Engineer: The binder covers a surface made of loops and adjoining helices on a FabA-like domain protein from Massilia. It is a nanobody, and both chains are numbered sequentially rather than by an antibody scheme.

Target: MRDIDAPSLPPLRRAEIERLLPIAPEWILVERVVECRPPDYIRTCRRIEAGDAFVAAHVPGGAQSLRESVLIEFAQQSAYLLALLSRTEHDGASQPRPPERCSAQFLAPACVGELLVAEVTLDDTADGVVLHDATLSCDERIVCRVRMFAAPDPSAKRRVKSPASRVTAWEGRARRRDIPGAD

Starting binder: QVQLVESGGGLVQAGDSLRLSCAASGRTSGLWMMAWFRQAPGKEREFVAAILLSVDLTYYADSVRGRFTISKDNAKNTVNLRMNSLKSEDTAIYYCAALRLGRGADVPEPESYNYWGQGTQVTVSS

Co-folded model of the target and the binder:
Amino acid sequence: MRDIDAPSLPPLRRAEIERLLPIAPEWILVERVVECRPPDYIRTCRRIEAGDAFVAAHVPGGAQSLRESVLIEFAQQSAYLLALLSRTEHDGASQPRPPERCSAQFLAPACVGELLVAEVTLDDTADGVVLHDATLSCDERIVCRVRMFAAPDPSAKRRVKSPASRVTAWEGRARRRDIPGAD
Amino acid sequence: QVQLVESGGGLVQAGDSLRLSCAASGRTSGLWMMAWFRQAPGKEREFVAAILLSVDLTYYADSVRGRFTISKDNAKNTVNLRMNSLKSEDTAIYYCAALRLGRGADVPEPESYNYWGQGTQVTVSS
Repeated sequence: MRDIDAPSLPPLRRAEIERLLPIAPEWILVERVVECRPPDYIRTCRRIEAGDAFVAAHVPGGAQSLRESVLIEFAQQSAYLLALLSRTEHDGASQPRPPERCSAQFLAPACVGELLVAEVTLDDTADGVVLHDATLSCDERIVCRVRMFAAPDPSAKRRVKSPASRVTAWEGRARRRDIPGAD
Repeated sequence: QVQLVESGGGLVQAGDSLRLSCAASGRTSGLWMMAWFRQAPGKEREFVAAILLSVDLTYYADSVRGRFTISKDNAKNTVNLRMNSLKSEDTAIYYCAALRLGRGADVPEPESYNYWGQGTQVTVSS
């Protein structure tokens, strides 16, 4: 079956991503944007290389893998790209707001030689709380799920009254690998 | 309630260059993308180029890639199309279009665009 769903922006390669992200190139984790349907969805990827500064050898006799904090950063950079590509003319050159908080579940290692893919969706059902939900996979194996919460602007935040945002319960399950807060 | 006004069309010879401009006015907040389409006599309107207004990401039809350049004026909601190495096949009415951020947008599809200008004629003689 052909993909007849909403059209995507054409893919972005590393050179374009370097122009978009306000991050020094050596810290950029996203190598390609494979698919983007602003404001709702982005899919990004990178190949995990043996010489990457982000890889650690943690398992005796096992393959090297990306550190867990790097998986979270990959998800964050992917969500930032979605937000940036979703801005309109009135936003001007201002930057999207970074997430106030992230929660993550780590399900499997992301190993050297694999293609790491992030699929990020926008979920704004929490009444003004901006939520990006990322699923990270290597070859179809889910390695990490990350939820990224950005404060709404002050006026939108004041309109959120519902406890239907179950962030607290979801956080309890993911707490052990929250971003450590760059101590 | 967005008005688009094209300018810069004209008669040129093959190999020449030409610059088109499109100025957007009215309720322009929420515009996400602007684009150029063209329509030759007896043909359907076809995509030429597009640009995201918040960042400098551009898209081109294969027939114009490398020859045409779309850009925006940082001071205004104005988008330009520089057309180099013009060919007789580029003869058409060129339309400016604008698209609000929303679901289901297809960049090269005219049906995705919310607003249209009246067009400016470009004629390339051999």

Analyst: Every structure and binding outcome here is computed, not measured. We compare each design with the best so far, the template.

Engineer: What happens with glycine in place of Ser29 in CDR1 and leucine in place of Pro108 in CDR3?

Analyst: This design is expected to be a stronger binder and becomes the template. Ser29 rested against target His90, whereas glycine makes backbone hydrogen bonds with Thr88 and His90, perhaps helped by its flexibility. Pro108 had no steady contact, but leucine packs on target Pro10, as does binder Val107. Binder Glu109 also gains a salt bridge with target Arg2. Either edit could be responsible.

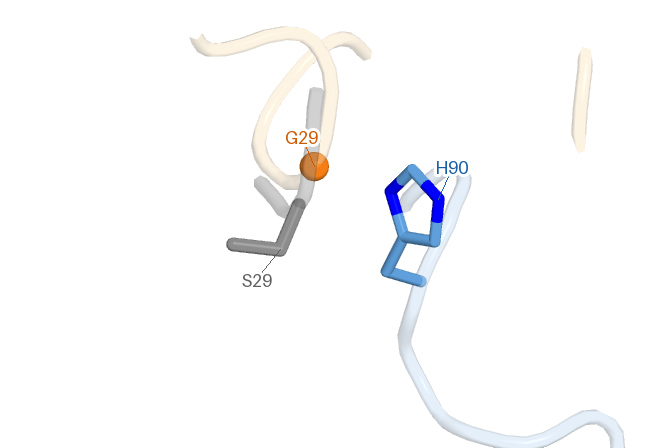
Glycine in place of Ser29 near target His90, with the old side chain gray, the new orange and the target's residues blue. The close-ups each come from a single predicted structure, whose polar contacts are dashed; the text counts only contacts that most of the models share.

Engineer: And tyrosine in place of Arg103 in CDR3?

Analyst: The prediction is a comparable binder, so the template stays. Arginine only grazed target Pro38, and tyrosine finds no steady partner. The Glu109 salt bridge disappears, which suggests it matters little.

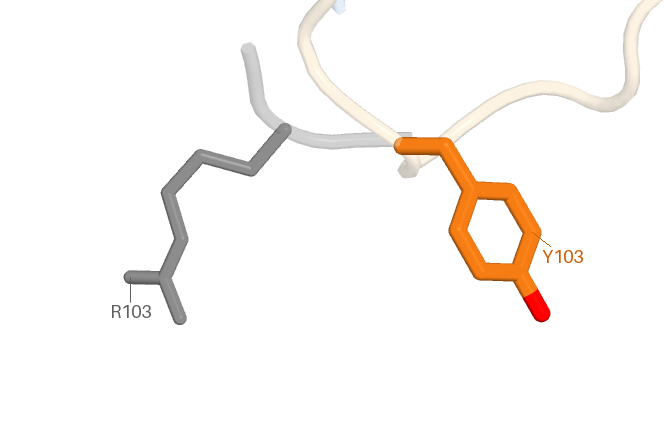
Tyrosine in place of Arg103, with the old binder overlaid on the new pose and no target residue close enough to draw.

Engineer: Valine in place of Leu31 in CDR1?

Analyst: Expect a much weaker binder, with no reliable pose. Leu31 made a backbone hydrogen bond to target Glu89. Valine branches close to the backbone and might distort the loop, but the contacts cannot establish that.

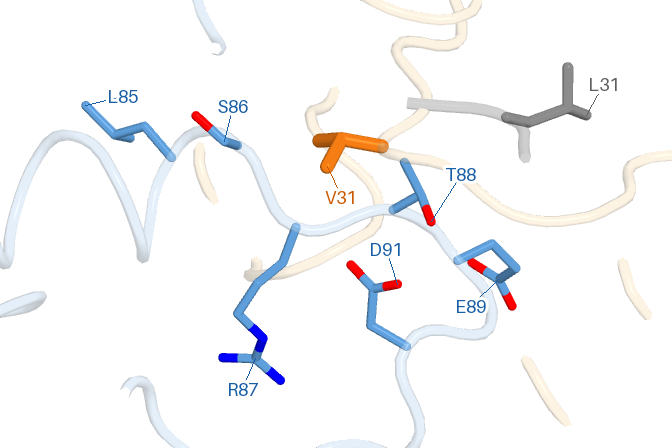
Valine in place of Leu31, overlaid on the earlier pose near target Leu85 through Glu89.

Engineer: What about valine in place of Thr28, also in CDR1?

Analyst: Predicted binding is about the same, and the edit is not kept. Threonine brushed target Glu89 and His90, and the similarly shaped valine brushes only Glu89. Binder Trp32 gains packing on target Thr88, while Gly29 loses its bond there and the Glu109 bridge goes.

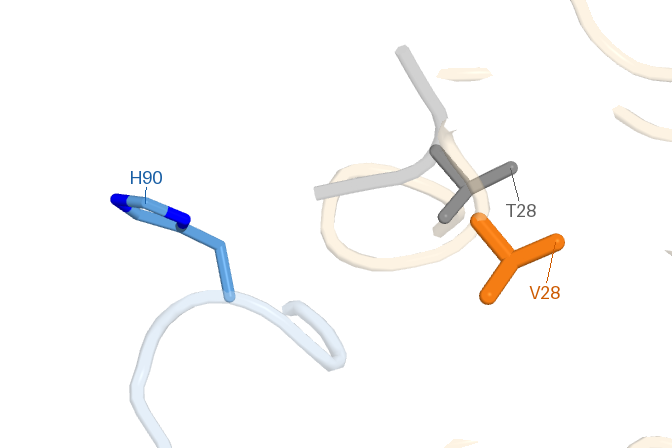
Valine in place of Thr28 near target His90.

Engineer: Proline in place of Gly30 in CDR1, with phenylalanine in place of Leu53 in CDR2?

Analyst: The pair is expected to make a far weaker binder, whose placement is uncertain. Gly30 lightly touched target Thr88, and Leu53 lightly touched Glu89. Proline's rigidity or phenylalanine's bulk could disturb the fit against that loop.

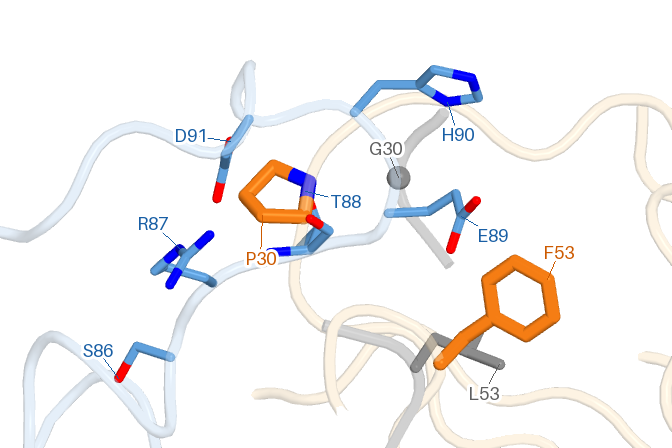
Proline in place of Gly30 and phenylalanine in place of Leu53, overlaid on the earlier pose beside target Ser86 through Asp91.

Engineer: Tyrosine in place of Trp32 in CDR1, and proline in place of Leu101 in CDR3?

Analyst: A weaker binder is expected. Tyrosine keeps tryptophan's packing on target Leu9 and Pro38 and its hydrogen bond to the Leu85 backbone. Leu101 covered target Pro38, Pro39, Ser86 and Thr88, but proline reaches only Thr88. That lost coverage is a plausible cause, though contacts elsewhere slip too.

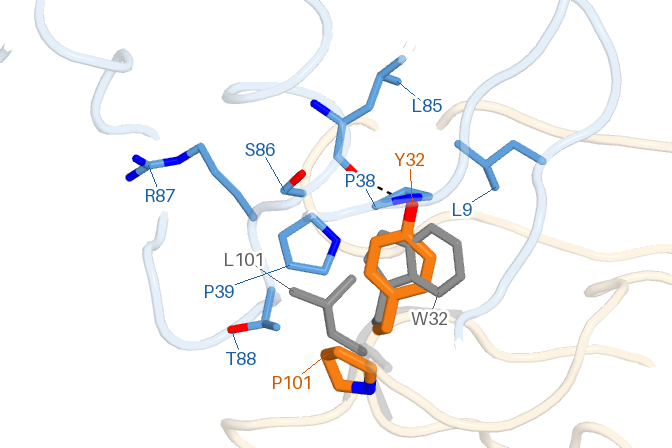
Tyrosine in place of Trp32 and proline in place of Leu101, near target Leu9, Pro38, Pro39 and Leu85 through Thr88.

Engineer: Within CDR3, serine in place of Ala105 and asparagine in place of Val107?

Analyst: This is expected to be a much weaker binder. Serine, like alanine, just skims target Pro7 and Ser8. Val107 packed on target Leu9 and Pro10 and formed a backbone hydrogen bond with Ser8, and asparagine loses those firm contacts. A polar group probably suits that nonpolar patch poorly, although the edits are not separated.

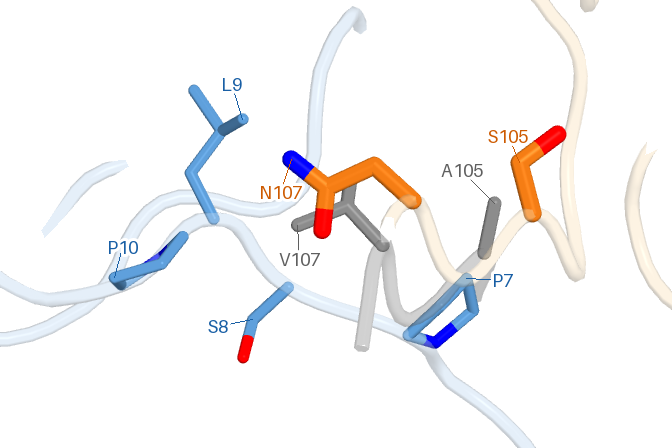
Asparagine in place of Val107 and serine in place of Ala105, along target Pro7 through Pro10.

Engineer: Histidine in place of Thr28, and serine in place of Trp32?

Analyst: The prediction is a far weaker binder without a trustworthy pose. Thr28 was peripheral, while Trp32 spanned target Leu9 and Pro38 and bonded to Leu85. Serine is too small to cover that space, making it the likelier cause.

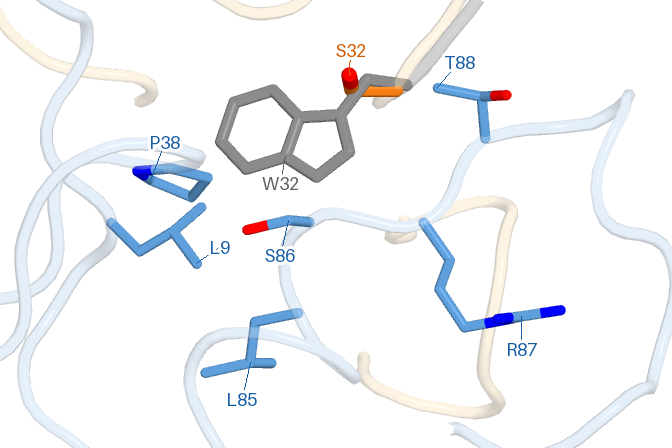
Serine in place of Trp32, near target Leu9, Pro38 and Leu85 through Thr88.

Engineer: Phenylalanine in place of Leu101, and aspartate in place of Gly104, both in CDR3?

Analyst: Together they give what is expected to be a much weaker binder. Phenylalanine keeps leucine's partners, and where glycine grazed target Ser8, aspartate packs on Ile4. These contacts do not explain the drop. Perhaps the new charge is unwelcome near target Asp3 and Asp5, or the loop needs glycine's flexibility.

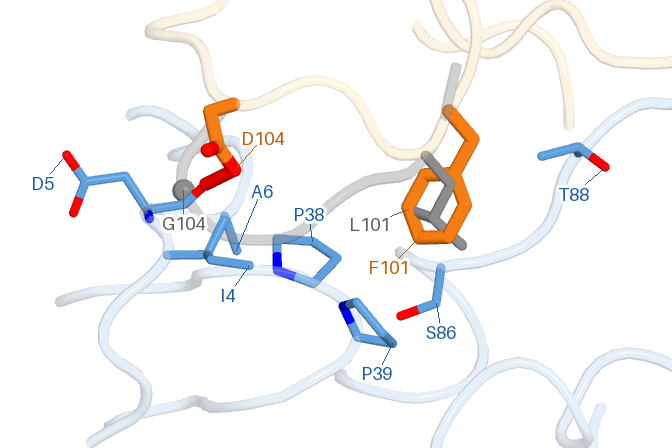
Phenylalanine in place of Leu101 and aspartate in place of Gly104, near target Ile4, Asp5, Pro38 and Pro39.

Engineer: Aspartate in place of Leu53, alone?

Analyst: Again, expect a far weaker binder, with no dependable pose. Leucine lay at the edge of target Glu89, so aspartate might repel it. Since phenylalanine also appeared here in a much weaker design, leucine's shape may matter too.

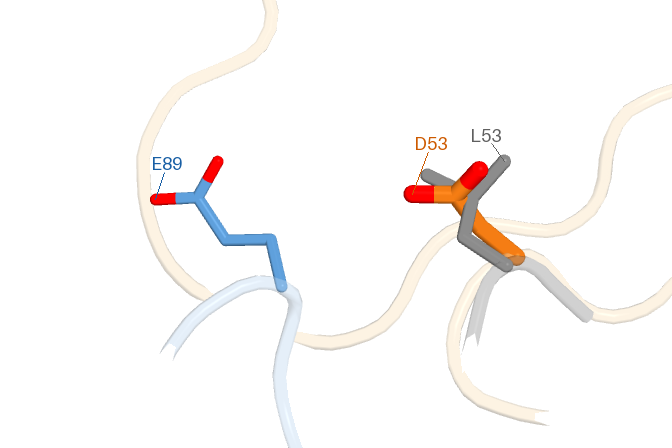
Aspartate in place of Leu53 near target Glu89.

Engineer: Alanine in place of Met33 in CDR1?

Analyst: It is expected to be a stronger binder, and it becomes the template. Methionine hardly reached target Leu9 and alanine has no steady contact, but the pose shifts. Binder Trp32 adds packing on target Ser8, Ser54 rearranges its hydrogen bonds with Arg87 and Thr88, and Gly29 loses some of its own. The benefit seems indirect, perhaps from letting the loops settle differently.

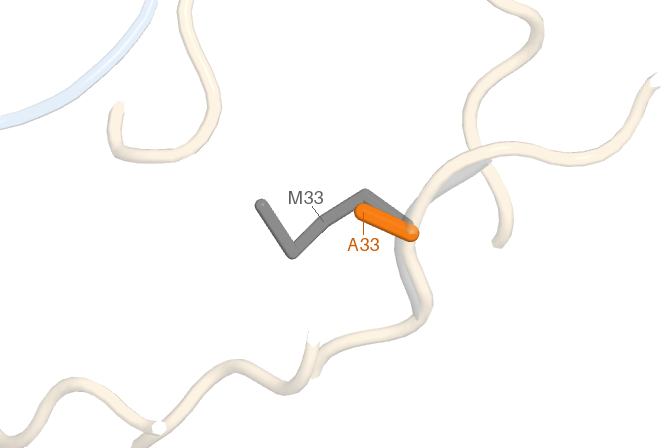
Alanine in place of Met33, with the old binder overlaid on the new pose and no target residue close enough to draw.

Engineer: Arginine in place of both Ser54 in CDR2 and Asp106 in CDR3?

Analyst: A stronger binder is predicted, and both edits enter the template. Ser54 engaged target Arg87 and Thr88. Arginine reaches farther, forming a salt bridge with Glu89 and a hydrogen bond to the Gly92 backbone. Asp106 skimmed target Pro7 and Ser8, whereas Arg106 packs on Ala6. Positive charge plausibly suits both regions, which carry acidic residues, but the credit cannot be divided.

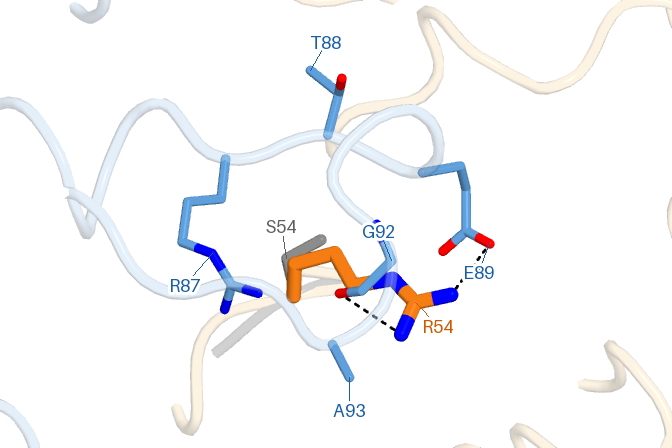
Arginine in place of Ser54, near target Arg87, Thr88, Glu89, Gly92 and Ala93.

Engineer: Phenylalanine in place of Trp32, and histidine in place of Arg103?

Analyst: That is expected to be a weaker binder. Phenylalanine still packs on target Leu9 and Pro38 but has no donor for the hydrogen bond to Leu85. Histidine trades arginine's contact with target Ile4 for a hydrogen bond to Asp40. Either change may contribute.

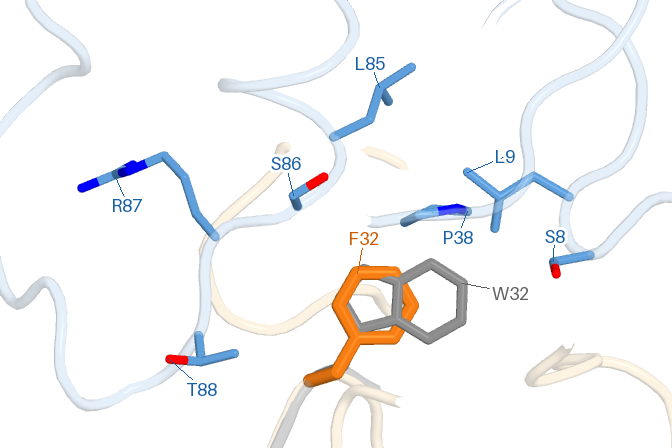
Phenylalanine in place of Trp32, near target Ser8, Leu9, Pro38 and Leu85 through Thr88.

Engineer: In CDR2, valine in place of Leu52 and phenylalanine in place of Tyr59?

Analyst: An equally strong binder is expected, so the template stands. Position 52 swaps a faint contact with target Leu85 for one with Leu9. Phenylalanine keeps tyrosine's packing on target Pro10 and adds Leu9 and Leu12, suggesting the hydroxyl is dispensable.

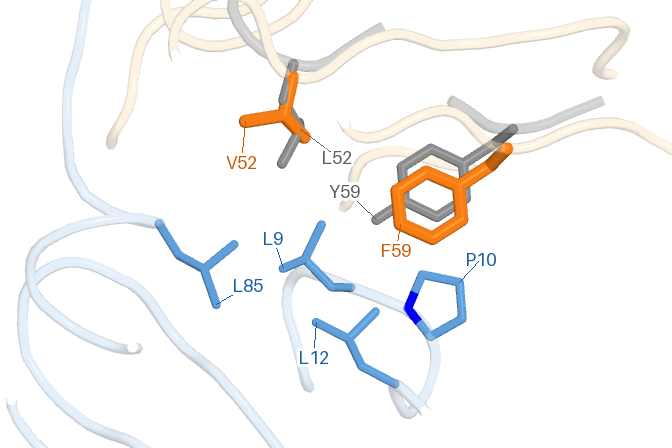
Phenylalanine in place of Tyr59 and valine in place of Leu52, near target Leu9, Pro10, Leu12 and Leu85.

Engineer: Serine in place of Gly29, and aspartate in place of Tyr59?

Analyst: Here we expect a much weaker binder. Glycine had backbone hydrogen bonds to target Thr88, Glu89 and His90 in this template, while serine merely rests on His90. Aspartate scarcely reaches target Pro10, where the ring packed. Both losses could matter.

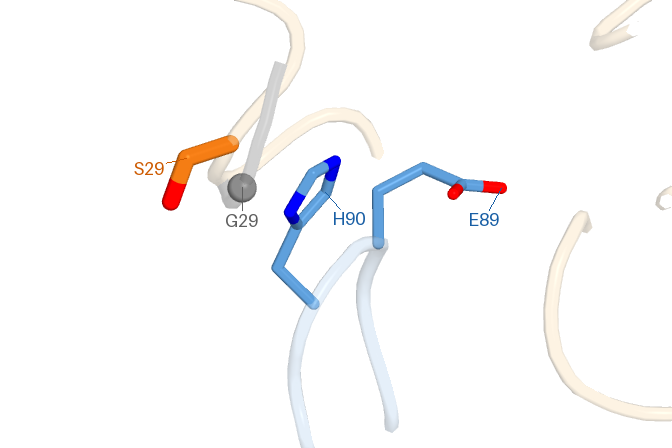
Serine in place of Gly29 near target Glu89 and His90.

Engineer: Aspartate in place of Val55 and serine in place of Leu57, both in CDR2?

Analyst: The expected result is a far weaker binder that cannot be placed with confidence. Val55 packed on target Leu20 and Leu85, and Leu57 on Leu12 and Glu16. Small polar side chains probably cover this leucine-rich surface poorly.

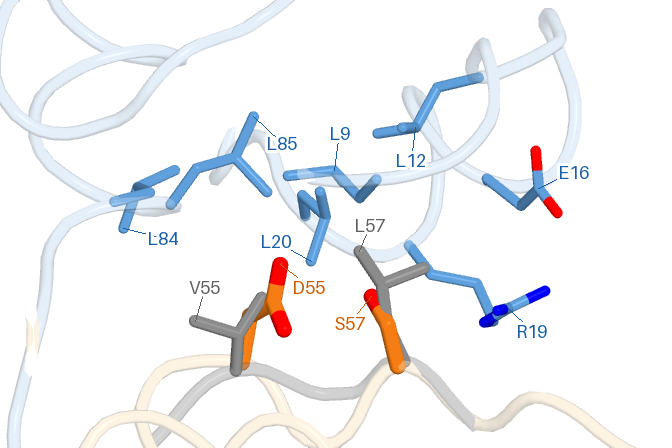
Serine in place of Leu57 and aspartate in place of Val55, overlaid on the earlier pose near target Leu12, Glu16, Leu20 and Leu85.

Engineer: Which design is best overall?

Analyst: The template carrying Gly29, Ala33, Arg54, Arg106 and Leu108. It has a confidently predicted interface and is expected to be a much stronger binder than the start.

Final binder: QVQLVESGGGLVQAGDSLRLSCAASGRTGGLWAMAWFRQAPGKEREFVAAILLRVDLTYYADSVRGRFTISKDNAKNTVNLRMNSLKSEDTAIYYCAALRLGRGARVLEPESYNYWGQGTQVTVSS

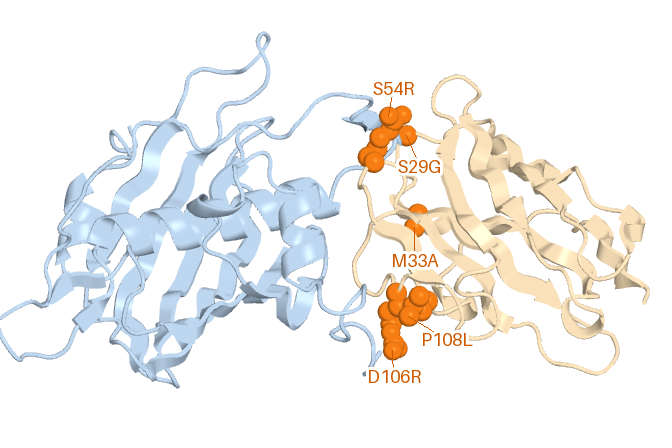
The final complex, with the target pale blue, the binder pale orange and side chains that differ from the start as orange spheres.

Engineer: What does this target want from a binder?

Analyst: The predictions favor nonpolar cover for its leucines and prolines, from binder Val55, Leu57, Leu101, Val107, Leu108 and an aromatic ring at 59. Tryptophan at 32 supplies both packing and a hydrogen bond, and a small residue at 33 appears to improve the seating.

Along the target loop from Arg87 to Gly92, they favor backbone bonding through binder Gly29 and Leu31, with leucine kept at 53. Complementary charges surround this: binder Arg54 and framework Lys72 pair with target Glu89, and binder Asp56 with target Arg19.

They disfavor valine at 31 and aspartate at 53. Less certainly, because those edits came in pairs, they argue against proline at 30 or 101, aspartate at 104, losing the large ring or its donor at 32, and small polar residues at 55, 57, 59 or 107.